Recognition of a Roadblock/LAMTOR2 domain by a helical minibinder

The target was a Roadblock/LAMTOR2 domain-containing protein, or one domain of it: MKITLVTDGGLAATVLADLPPQVLDTDTLPDGAAAEMHRLVSAAARSVAEGTEEPSSLARDAMSYSITVEEGGHASVLVQSDTTMSAEFAALLRRLRQHTARQ

The starting binder had 82 residues: SIPVKEFMRFVFEGMGVPEEERAEMFREIRDYIRDHNLATPEHKKEIKKLLRDAIADLKAAKPTRPISIENLEETLRIVEAA

The site on the target combined a largely nonpolar patch around L11, V15, L16 and L19, strand residues including T7, Q22 and Y65, a helix bearing R94, R97, Q98 and A101, and loops carrying R60, D61 and D82. The binder's first helix made most of the contacts, notably through R9, F10, F12 and E13. Its second helix met the target helix, while its third helix and the following loop reached the target loops.

All structures were computed, and every statement about binding is a prediction from a modeled interface, not a measurement. Each trial was compared with the reference, the best design up to that point.

Trial 1 combined R9→E and E13→Y in the first helix, and predicted binding was greatly reduced. Binder R9 had lain against target L16, L19 and Q22 and hydrogen-bonded to the P20 backbone, while binder E13 had touched target L5 and R97. The variant could not be placed reliably. Glutamate cannot donate arginine's hydrogen bond, a plausible cause, though the tyrosine may also have contributed.

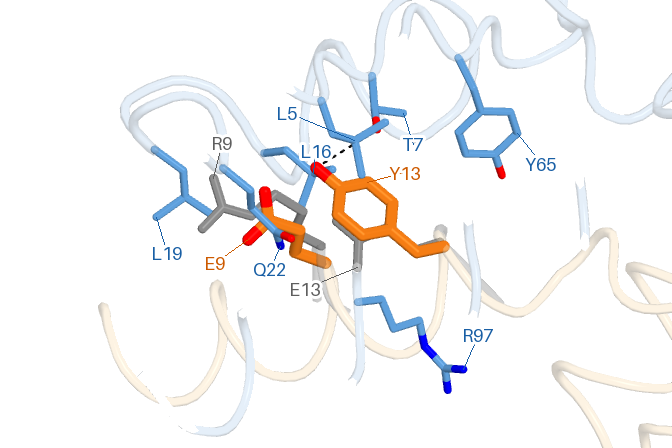
R9→E and E13→Y near target L5, L19, Q22 and R97, with old side chains gray, new ones orange and target residues blue. In every panel, a dashed line is a polar contact in that particular model; the discussion ignores those that don't recur across predictions.

Trial 2 paired F10→L in the first helix with E28→D in the second, and predicted affinity decreased. Leucine still touched target R97 but lacked phenylalanine's contact with A101 and its backbone hydrogen bond to R97. Aspartate kept the hydrogen bond to target Q98 but lost the salt bridge to R97. Both smaller side chains apparently reached the target helix less well.

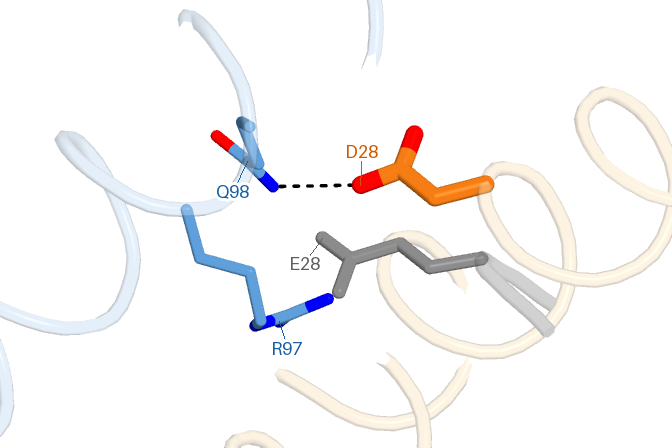
E28→D beside target R97 and Q98.

In trial 3, G14→W in the first helix and Y32→H in the second gave lower predicted affinity. Tryptophan rested against target R97, which glycine had only grazed, whereas histidine gave up most of tyrosine's contact with target A101. New contacts formed elsewhere, but binder F10 lost its hold on R97, suggesting that the bulky indole competed with an existing interaction.

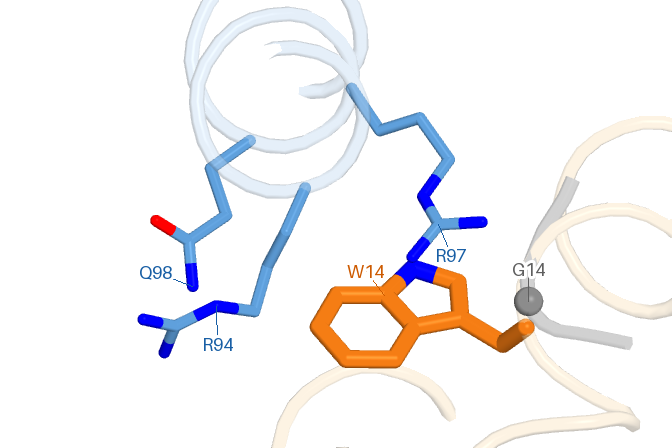
G14→W beside target R94, R97 and Q98.

Trial 4 made L50→Y in the third helix and left predicted binding essentially unchanged. The larger ring reached target V15, which leucine had scarcely met, and binder E13 gained a hydrogen bond to target T7. However, binder F12, M15 and A54 lost nonpolar contacts, so gains and losses may have canceled. The change was not kept.

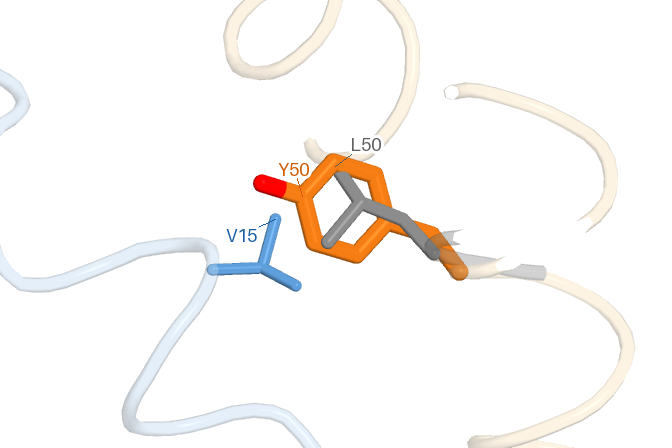
L50→Y beside target V15.

With R9→M alone in trial 5, predicted affinity decreased sharply. No dependable bound arrangement emerged. Methionine is long and flexible enough to lie against leucines, but it has no charge and cannot donate a side-chain hydrogen bond to the target P20 backbone. This first-helix position therefore seemed to need arginine's polar tip as well as its hydrocarbon stem.

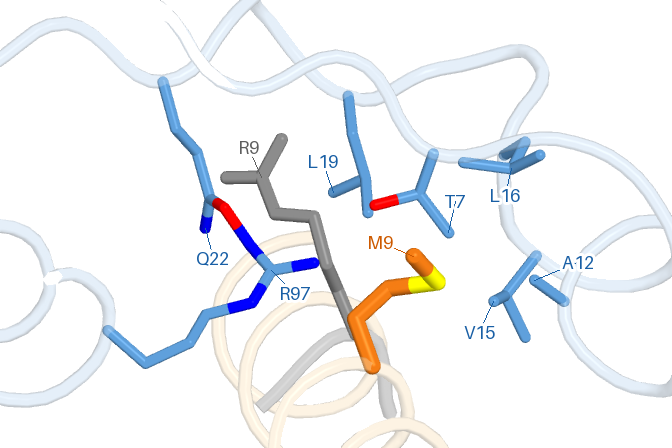
R9→M among target L16, L19 and Q22.

Trial 6 introduced R9→D and F12→V in the first helix, and predicted affinity was far lower. The ring of binder F12 had spanned target L11, A12, V15, L16 and M63, a surface that valine could hardly cover. The variant's position on the target was uncertain, however, and the loss of binder R9 could have sufficed to explain the result.

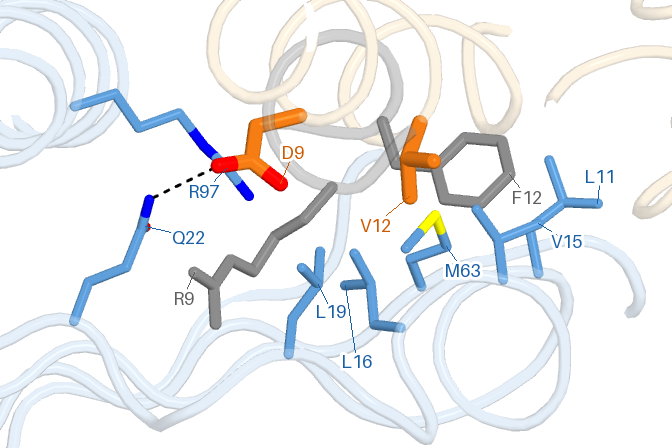
R9→D and F12→V near target L11, V15, L16, L19 and M63.

Trial 7 made F10→H and F12→S in the same helix, which greatly reduced predicted binding. Although binder R9 remained, the model found no convincing complex. The phenylalanines had covered target R97 and A101 on one side and the nonpolar patch on the other. Polar replacements probably weakened this packing, but their separate effects were unresolved.

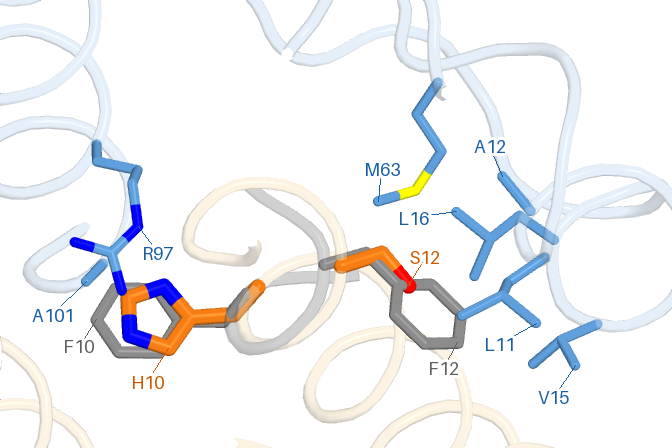
F10→H and F12→S, overlaid on the earlier design's pose, near target L11, V15, L16, R97 and A101.

After E21→N in the second helix, in trial 8, predicted binding was about the same. Glutamate had only brushed target R94, and asparagine made no lasting contact, while binder E24 came to lie against R94. The position appeared peripheral, and the starting design remained the reference.

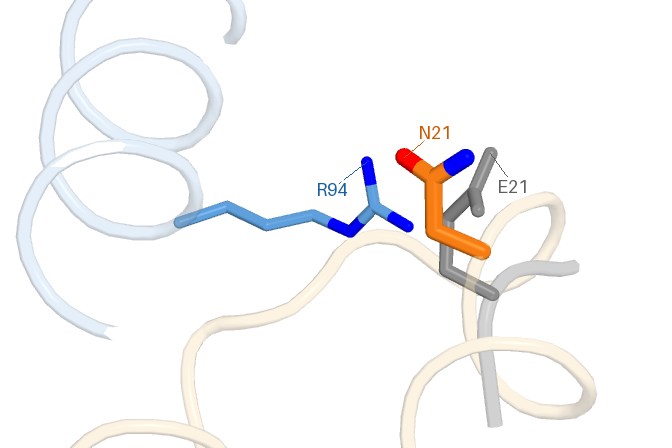
E21→N near target R94.

Trial 9 made E13→Q in the first helix, and predicted binding was improved. Glutamate had touched target L5 and R97; glutamine kept the R97 contact and hydrogen-bonded to target T7 and Q22. An amide can donate as well as accept hydrogen bonds, which probably suited these neutral polar partners better than a carboxylate did. Binder E21 also gained a salt bridge to target R94, although some contacts disappeared, including the backbone hydrogen bond from binder F12 to target Y65. This variant became the reference.

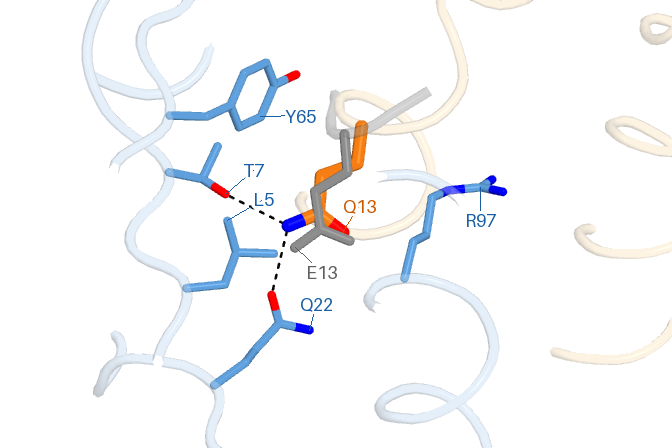
E13→Q among target L5, T7, Q22, Y65 and R97.

Trial 10 combined R9→P and F10→A, and predicted affinity decreased steeply. The changes removed side chains that had engaged the target around L19 and R97, and no reliable binding geometry remained. Proline also lacks the backbone NH needed for helical hydrogen bonding and may have distorted the first helix.

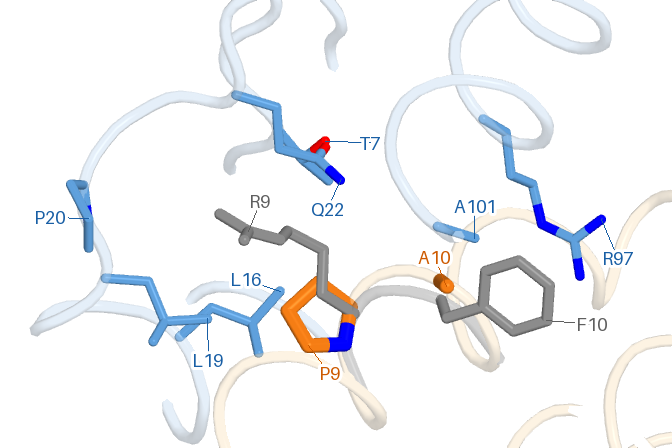
R9→P and F10→A, overlaid on the earlier design's pose, near target L19, P20, Q22, R97 and A101.

In trial 11, F10→K in the first helix and L50→I in the third gave much lower predicted affinity. Lysine retained contact with target A101 but lost the packing and backbone hydrogen bond to R97, and isoleucine largely withdrew from target V15. Binder Q13 and H36 also lost contacts with the target helix. A positive charge beside R97 was plausibly unfavorable, though it was not tested alone.

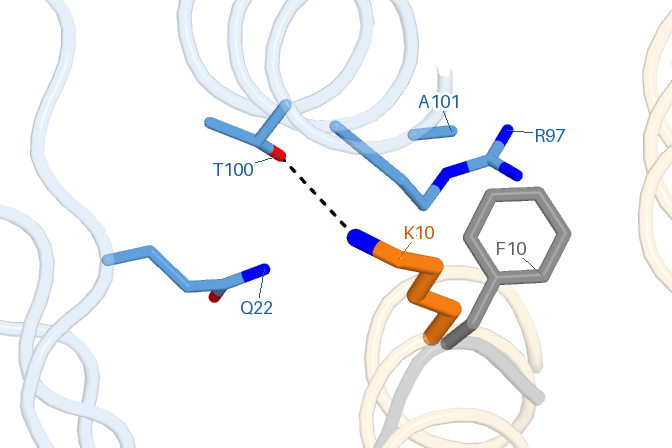
F10→K near target Q22, R97, T100 and A101.

Trial 12 paired M25→L in the second helix with P63→K in the loop after the third, and predicted affinity increased. Binder residue 25 stayed at the fringe of the target helix. Proline had rested on target D61, whereas lysine reached target T83, and binder A54 regained contact with target L11. A flexible, positive residue might suit this region near target D61 and D82, but the lysine formed no salt bridge and the contacts offered only a partial explanation. Both changes entered the reference.

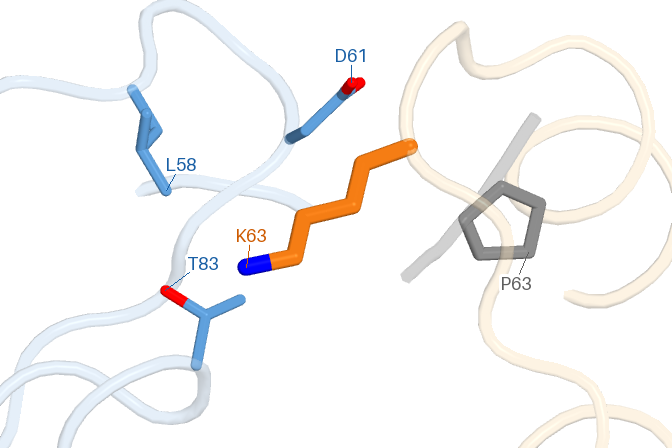
P63→K near target L58, D61 and T83, with the old binder overlaid on the new pose.

Trial 13 made K5→R in the first helix and the loop reversion K63→P, and predicted binding was reduced. Arginine kept lysine's contact with target L19 and added V15 and a hydrogen bond to the A17 backbone, but binder I2 left L19. The restored proline lost target T83 and only skimmed target D61. The result was consistent with a useful lysine at binder position 63, without isolating it.

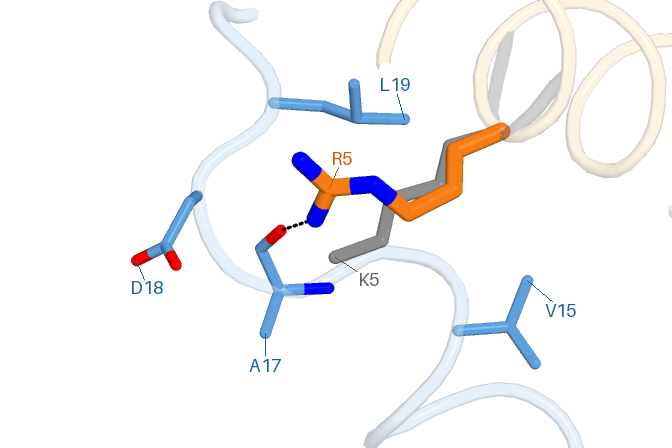
K5→R beside target V15, A17, D18 and L19.

Trial 14 made the single loop change R65→V, and predicted affinity was lower. Arginine had formed a salt bridge with target D82, while lying against target D61 and hydrogen-bonding to its backbone. Valine offered only a hydrogen bond from its own backbone to that D61, and binder M15 and A54 lost target L11. Length and positive charge both seemed useful against this acidic surface.

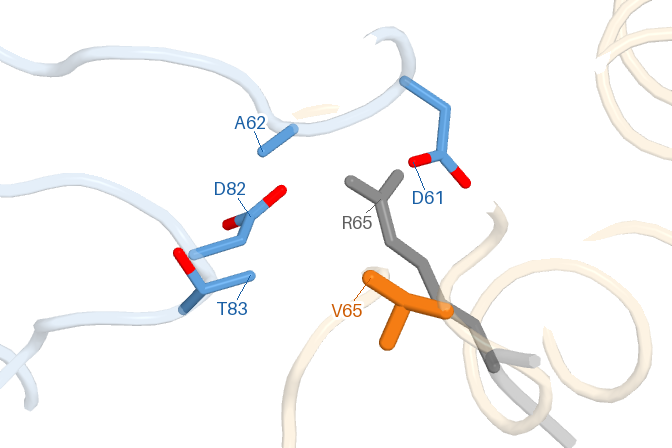
R65→V near target D61, A62, D82 and T83.

In trial 15, R9→Y in the first helix and V17→D in the following loop strongly reduced predicted binding. Tyrosine covered much of arginine's surface and hydrogen-bonded to target T7, and aspartate gained a salt bridge to target R97 where valine had made little contact. Yet the hydrogen bond to the target P20 backbone vanished, and binder I2, M8 and F10 all lost interactions. The new contacts apparently could not compensate for a less well seated first helix.

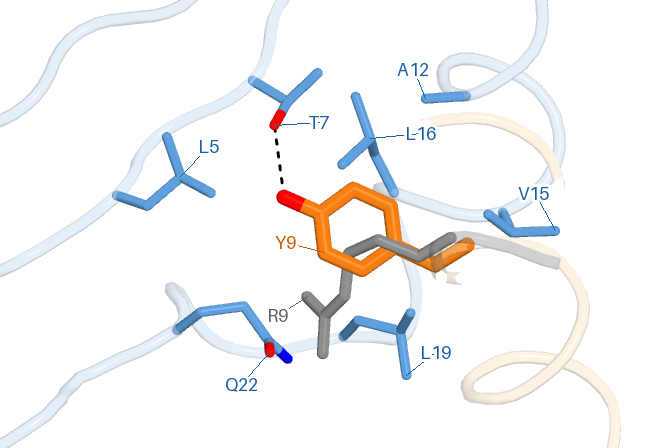
R9→Y among target T7, A12, L16, L19 and Q22.

Trial 16 introduced H43→A and R52→K in the third helix, with predicted binding effectively unchanged. Neither position made sustained contact with the target before or after, which probably explained the tolerance. Neither change was carried forward.

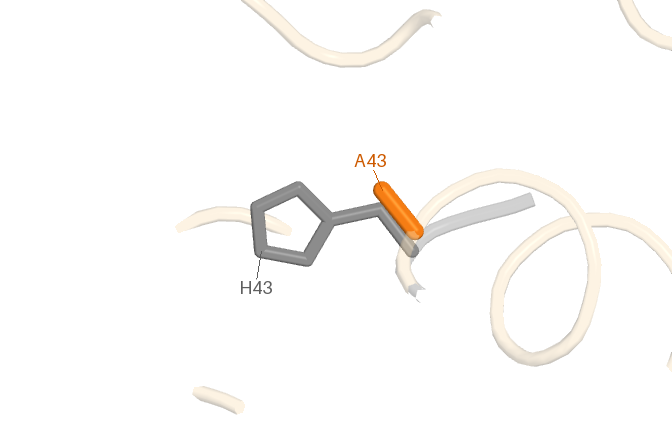
H43→A, with no target residue near enough to be drawn.

Trial 17 combined A61→D, in the loop after the third helix, with R77→K in the fourth helix, and predicted affinity was higher. Alanine had hardly reached target D61, whereas the new aspartate lay against target R60 and hydrogen-bonded to its backbone. Binder M15 and D57 gained contacts with the target loops, although binder E21 and E28 lost salt bridges to the target helix. An acidic residue beside target R60 was the likelier contributor, since binder residue 77 stayed out of contact, but the changes were not separated. Both were kept.

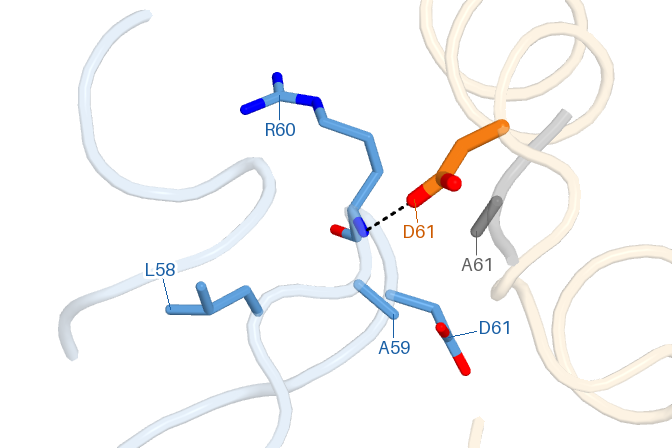
Binder A61→D beside target L58, A59, R60 and D61.

The best design thus carried E13→Q, M25→L, A61→D, P63→K and R77→K, and its predicted affinity was far higher than that of the starting binder. Its sequence was: SIPVKEFMRFVFQGMGVPEEERAELFREIRDYIRDHNLATPEHKKEIKKLLRDAIADLKADKKTRPISIENLEETLKIVEAA

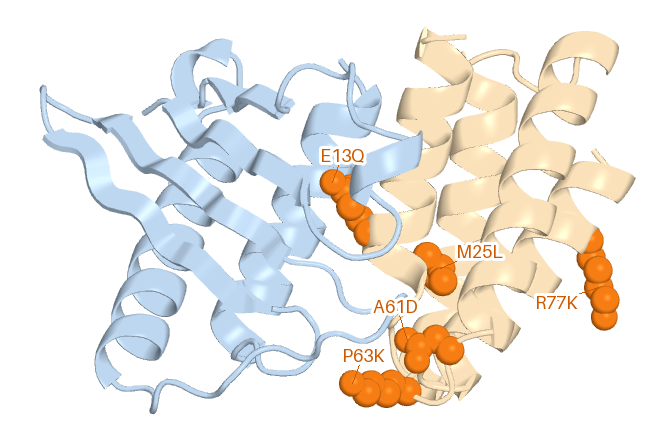
The whole final complex, with the target pale blue, the binder pale orange and side chains that differ from the start as orange spheres.

The predictions favored a binder anchored by its first helix. Arginine at position 9 combined packing against target L16 and L19 with a hydrogen bond to the P20 backbone, and every variant lacking it had much lower predicted affinity. Glutamine was preferred to glutamate at binder position 13, facing target T7 and Q22. Phenylalanines at binder positions 10 and 12 appeared to suit the target helix and the nonpolar patch, respectively, although they were only replaced alongside other changes.

At the target loops, the predictions favored arginine at binder position 65 for target D82 and, less certainly, aspartate at position 61 for target R60 and lysine at position 63. They argued against replacing binder R9, putting smaller or polar residues at positions 10 and 12, or trading R65 for a short nonpolar side chain. Extra bulk at binder positions 5, 14 and 50 added local contacts while others were lost, and none of those variants improved predicted binding.